The surface that the nanobody covered was mainly a stretch of β-strand, flanked by a helix and loops, on a target annotated as a MarR-family helix-turn-helix protein.

Target sequence: MKFSPDCARNIMLAVEALEPDKTLTIPKLAEMYPDYSEDVINYNCLKLFEARFVVGVTVDVPLKTLPQVSRLYSLTFEGHQALEDMRPTSVWKQAKKAAEDLGSLSLHALAEIAANIVSASISSRFNQ

Starting nanobody: QVQLVESGGGLVQAGGSLRLSCAASGFTFRLEAMHWYRQAPGKEREWVAAIEGLSGNTHYADSVKGRFTISRDNAKNTVYLQMNSLKPEDTAVYYCNVILRITGNLLKEYWGQGTQVTVSA

Computed backbone of the complex, before any changes:
């Protein structure tokens, strides 16, 4: 199963949009983003847990190697920071292209590249 | 290893009573909130009741308030659900549940195998 940076970013945006005391489930995410199957969404959520970007609950499934995501609660502080750097669509597209050129599509690398693009854009405006 | 084992289900007439038990092991029982859920055939699993670890405060779904009582015995690592004034609508598999914090951002949910409650008219 491939990691999908676009799917991961969409999941983070959906979690950010939760009202107080609400949670987000895999079926609801699949409803919101019908281009992704529940399996793809579940896999990308597990990677967001590993990256420490989201807070939530998993359950082990008998005879399966991957846990099932039960629900997502919120973004971590690190998740909020990463999302702010990836929020602008143009920055996101540039970050993905740069990551592909470097042969890496890890979410931490994408968040770092996005932050560097934003910083360089700011420096360019001040130096002109 | 976390284990939750429910018992005490069965067949009972409407208006009757049952007491469910859930024996827990593999975690510090007295510190953790414990929950009962139920799932009727063809329906989504629904929350029924909860009891907090330290405070012992209890919480109930509106459909069972006044009829069901959740309690715990920390010496026996056991949570109970006393079900009184049972209705056919209470027919379901009843599950014990606990959520444990594994890391700062990851929690893990554990379920027992369930115990069948059937309330005949």

Residues are numbered sequentially along each chain, without an antibody numbering scheme. The binder's CDR3 loop paired backbone to backbone with the target's G56 and T58, while its side chains met hydrophobic groups on F49, V57 and Y73 and charges on D60 and R71. All structures and binding outcomes here were computed, not measured. Each trial edited the running best, initially the starting nanobody.

## Trial 1: L106I and L107M

Carrying L106I and L107M, the binder was predicted to attach about as firmly as before, and neither edit was kept. In CDR3, I106 lay against the target's F49 as leucine had. M107 preserved the backbone hydrogen bonds and the contacts with the target's V57 and Y73, though it no longer packed against G56. These conservative hydrophobic exchanges seemed tolerable together.

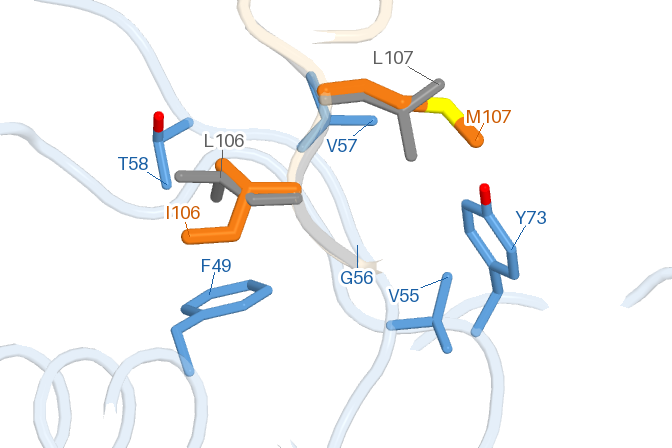
L106I and L107M near the target's F49, V57 and Y73, with old side chains gray, new ones orange and target residues blue. These views use one predicted model apiece and draw its polar contacts as dashes; the text goes by what most predictions agree on, which may be fewer bonds.

## Trial 2: I99E

Under I99E, the modelled interface became stronger, and this design became the running best. The CDR3 isoleucine had touched only the target's V57. Glutamate kept that contact and added a salt bridge to R71 and a hydrogen bond to Y73. Its carboxylate probably helped by engaging polar groups that a hydrocarbon side chain could not.

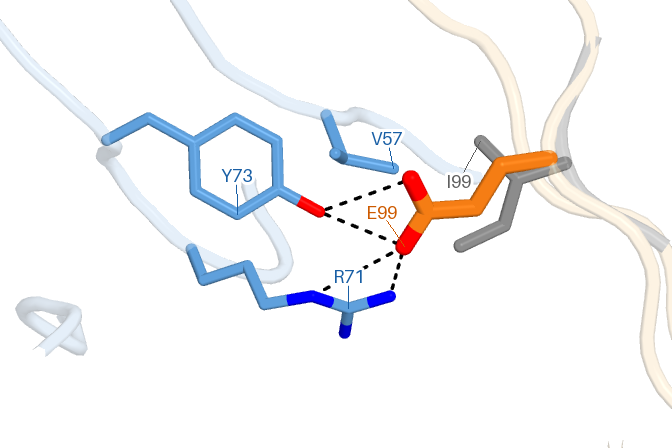
I99E beside the target's V57, R71 and Y73.

## Trial 3: L106Y

Bearing L106Y, the binder was predicted to bind far less strongly, and the edit was dropped. Leucine had rested against the target's F49, but the variant had no reliable pose. The larger, more polar tyrosine may have suited this spot less well.

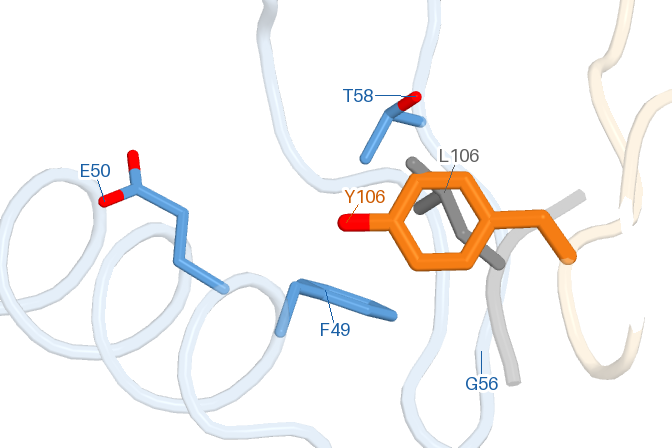
L106Y near the target's F49, E50 and T58.

## Trial 4: N105T

The N105T variant was expected to bind far more weakly than the running best and was discarded. In CDR3, asparagine had hydrogen-bonded to the target's backbone at F49 and V54, lain against R52 and V55, and paired its own backbone with G56. Threonine gave no dependable placement, perhaps because its short, branched side chain could not reproduce the amide's bonds.

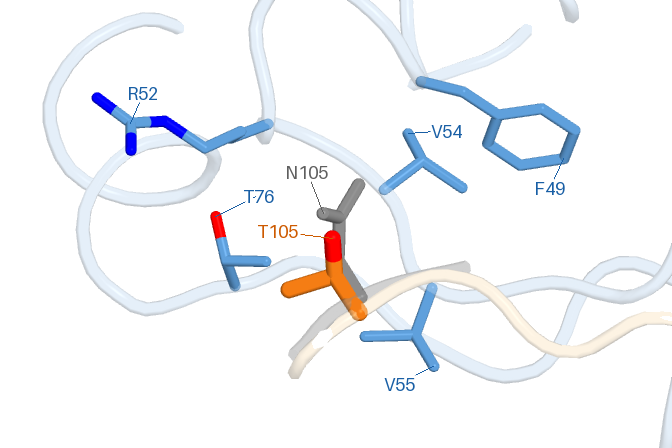
N105T among the target's F49, R52, V54 and V55.

## Trial 5: E99D and L106I

Carrying E99D and L106I, the binder was predicted to attach far less firmly, so both were rejected. No credible complex emerged. Aspartate, one carbon shorter than glutamate, may have been poorly placed to reach the target's R71 and Y73. The earlier tolerance of I106 alongside M107 cast suspicion on D99, without isolating it.

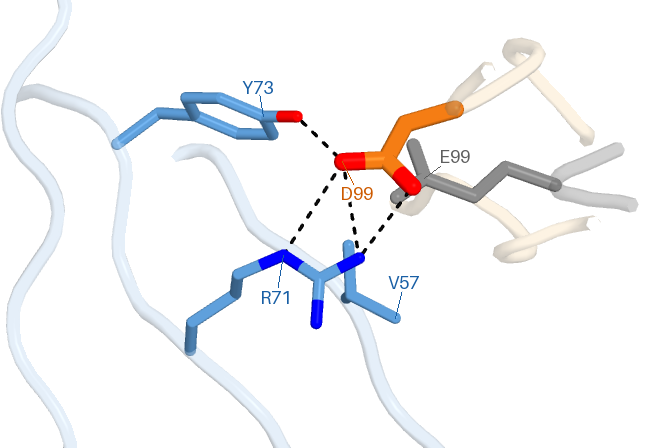
E99D near the target's V57, R71 and Y73.

## Trial 6: L31D and L107M

Under L31D and L107M, the computed interface became far stronger, and both edits joined I99E in the running best. L107 had by now been packing only against the target's V57; the longer, flexible methionine reached Y73 too and retained the backbone bonds. Position 31, in CDR1, made no persistent target contact before or after. The contacts did not readily explain so large a gain, and neither edit could be credited alone.

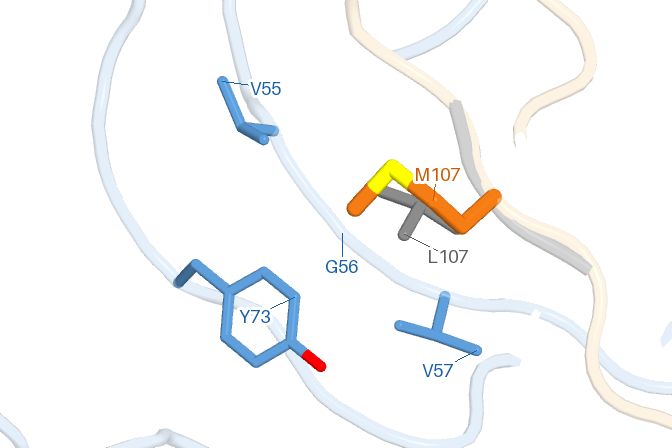
L107M beside the target's V57 and Y73.

## Trial 7: L106Y and M107I

Bearing L106Y and M107I, the binder was predicted to bind less strongly, and neither was retained. This time tyrosine found a place, touching the target's F49 and T58 and hydrogen-bonding to the latter, so its bulk was not prohibitive. However, I107 lost contact with the target's Y73, and the binder's E99 lost its V57 contact and Y73 hydrogen bond. Those losses may have outweighed the additions.

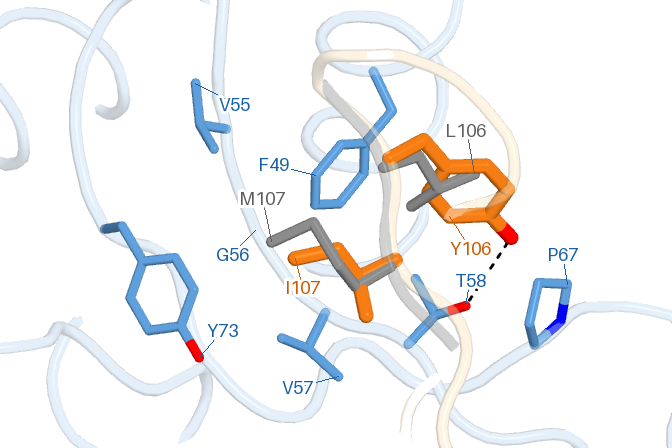
L106Y and M107I near the target's F49, V57, T58 and Y73.

## Trial 8: E109H

The E109H variant was expected to bind far more weakly and was set aside. This CDR3 glutamate had lain against the target's V57 and V59, paired its backbone with T58, hydrogen-bonded to S70 and formed a salt bridge with R71. Histidine, which could offer the arginine no negative charge, yielded no trustworthy pose.

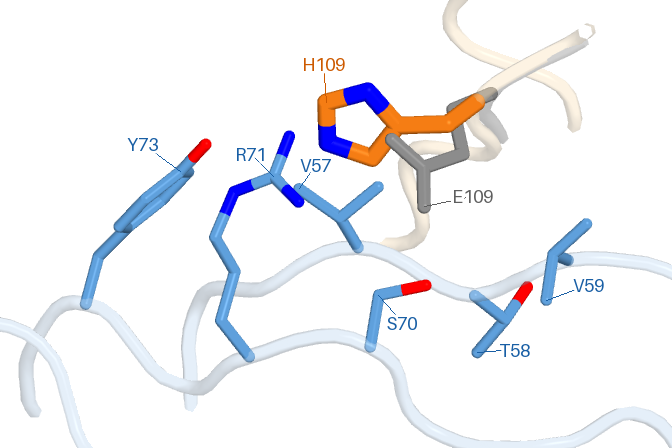
E109H laid onto the earlier design's pose, near the target's S70 and R71.

## Trial 9: L106K

Carrying L106K, the binder was predicted to attach far less firmly, and leucine stayed. The variant could not be placed with confidence. A charged lysine was plausibly a poorer partner than leucine for the ring of the target's F49.

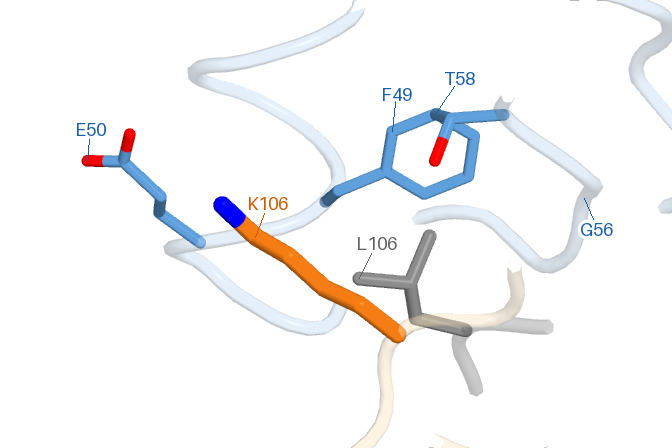
L106K laid onto the earlier design's pose, near the target's F49 and E50.

## Trial 10: L106V and E109I

Under L106V and E109I, the modelled interface became far weaker, and the pair was dropped. V106 still touched the target's F49. I109 kept the packing and backbone pairing but could not bond to the side chains of S70 or R71. The binder's E99 also lost its V57 and Y73 contacts, and M107 its Y73 contact. The missing polar bonds were a likely cause, though valine may have contributed.

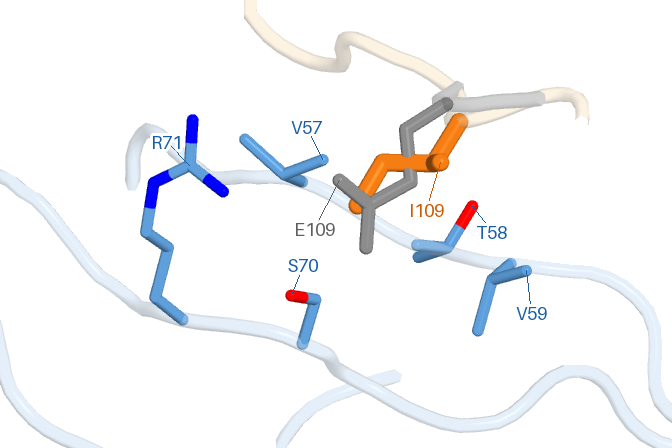
E109I near the target's V57, V59, S70 and R71.

## Trial 11: K108A and E109Q

Bearing K108A and E109Q, the binder was predicted to bind far less strongly, and both were discarded. K108, in CDR3, had formed a salt bridge with the target's D60, whereas alanine only grazed T58. Q109 lost the bonds to S70 and R71, and the binder's E99 and M107 shed the same contacts as in the previous trial. With two salt bridges removed together, their separate costs were unclear.

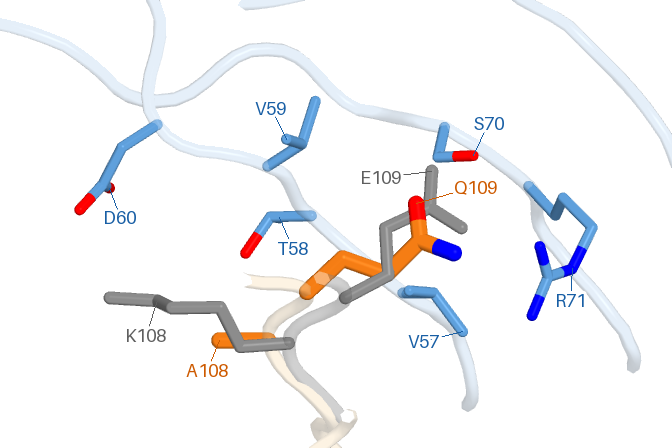
K108A and E109Q near the target's D60, S70 and R71.

## Trial 12: E99N and L106T

The variant with E99N and L106T was expected to bind far more weakly and was not kept. It had no convincing pose. Asparagine removed a charge facing the target's R71, and threonine offered less hydrophobic surface to F49; either could have mattered.

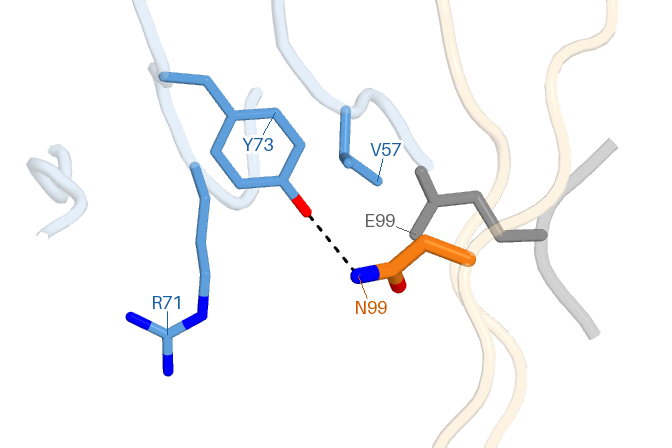
E99N near the target's V57, R71 and Y73.

## Trial 13: E109Q

Carrying E109Q alone, the binder was predicted to attach far less firmly, so glutamate remained. Glutamine, similar in shape but neutral, kept the packing, the backbone pairing and the hydrogen bond to the target's S70, but lost the R71 salt bridge. Elsewhere, the binder's L106 gained contact with T58 and E99 lost its bond to Y73. This comparison pointed most directly to the importance of negative charge at 109.

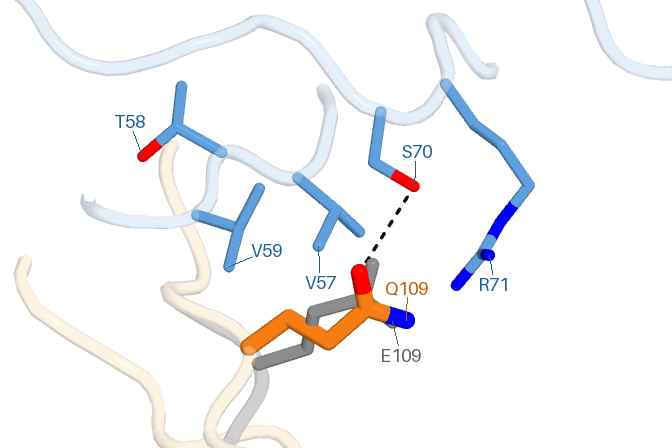
E109Q beside the target's S70 and R71.

## Trial 14: E99K and N105L

Under E99K and N105L, the predicted interface became far weaker, and both were rejected. No reliable complex was obtained. Lysine might have repelled the target's R71, while leucine lacked the amide that had bonded to the backbone at F49 and V54. The two effects could not be separated.

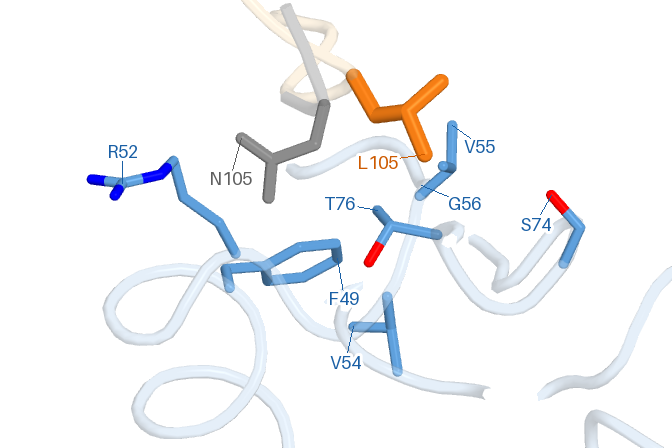
N105L laid onto the earlier design's pose, near the target's F49, R52 and V54.

## Trial 15: E109F

Bearing E109F, the binder was predicted to bind far less strongly, and the edit was dropped. Its placement was uncertain. Phenylalanine added bulk and could replace neither glutamate's hydrogen bond to the target's S70 nor its salt bridge to R71.

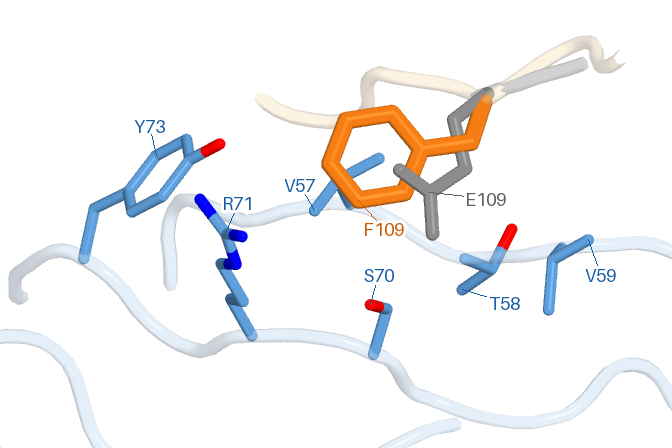
E109F near the target's V59, S70 and R71.

## Trial 16: E109V

The E109V variant was expected to bind far more weakly and was discarded. Valine still touched the target's V57 and V59 and paired with T58, but lost S70 and R71. The binder's L106 gained a T58 contact, while E99 lost its Y73 bond. Packing evidently did not compensate for the carboxylate.

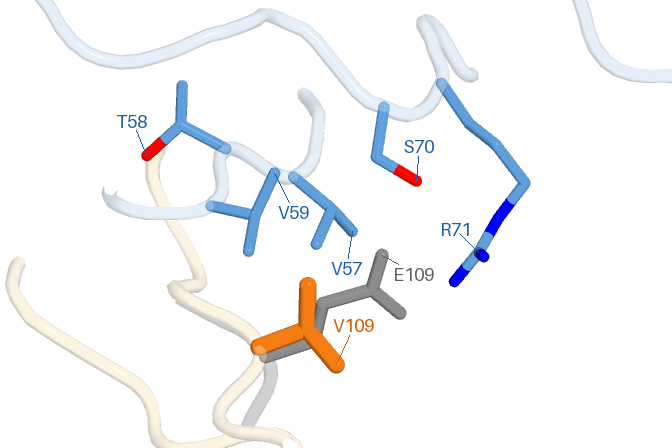
E109V near the target's V57, V59 and R71.

## Trial 17: E32N and M107E

Carrying E32N and M107E, the binder was predicted to attach less firmly, and neither was kept. Position 32, in CDR1, had no lasting target contact in either form. E107 retained the backbone bonds but lost methionine's packing against the target's V57 and Y73. The binder's E99 also lost its Y73 bond, while L106 gained a T58 contact. A charge probably suited this hydrophobic patch poorly, although E32N was not tested separately.

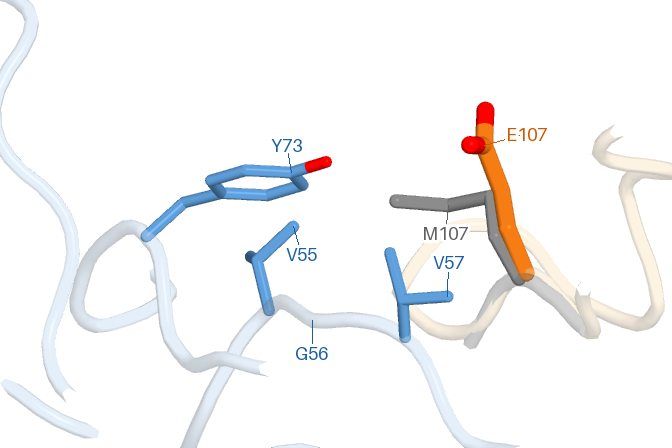
M107E near the target's V57 and Y73.

## What the predictions favored

The best design overall came from trial 6 and carried L31D, I99E and L107M. It was predicted to bind far more strongly than the starting nanobody, with moderate confidence in the modelled interface.

Final sequence: QVQLVESGGGLVQAGGSLRLSCAASGFTFRDEAMHWYRQAPGKEREWVAAIEGLSGNTHYADSVKGRFTISRDNAKNTVYLQMNSLKPEDTAVYYCNVELRITGNLMKEYWGQGTQVTVSA

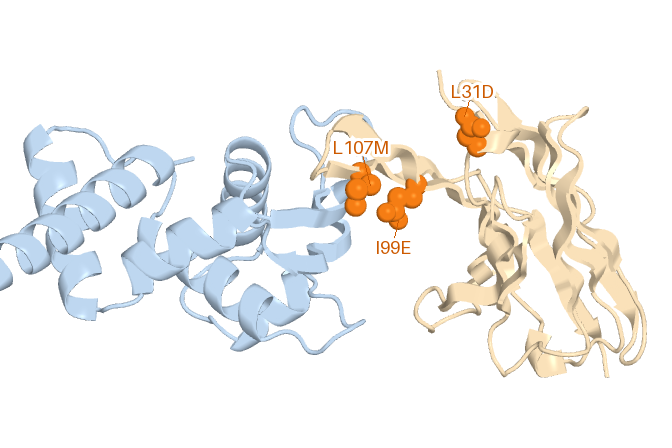
The final complex, with the target pale blue, the binder pale orange and side chains that differ from the start as orange spheres.

The predictions favored a CDR3 paired with the target's backbone at G56 and T58. On the binder, they favored glutamates at 99 and 109 facing the target's R71, asparagine at 105 bonding to exposed backbone, leucine at 106 against F49, and methionine at 107 across V57 and Y73. Lysine at 108, opposite D60, and aspartate at 31 also belonged to the best design, though neither contribution was isolated.

The clearest changes to avoid were removing the charge at 109, replacing the amide at 105, and putting lysine or tyrosine at 106. Evidence from paired edits also argued against shortening E99, reversing its charge, or placing a charge at 107.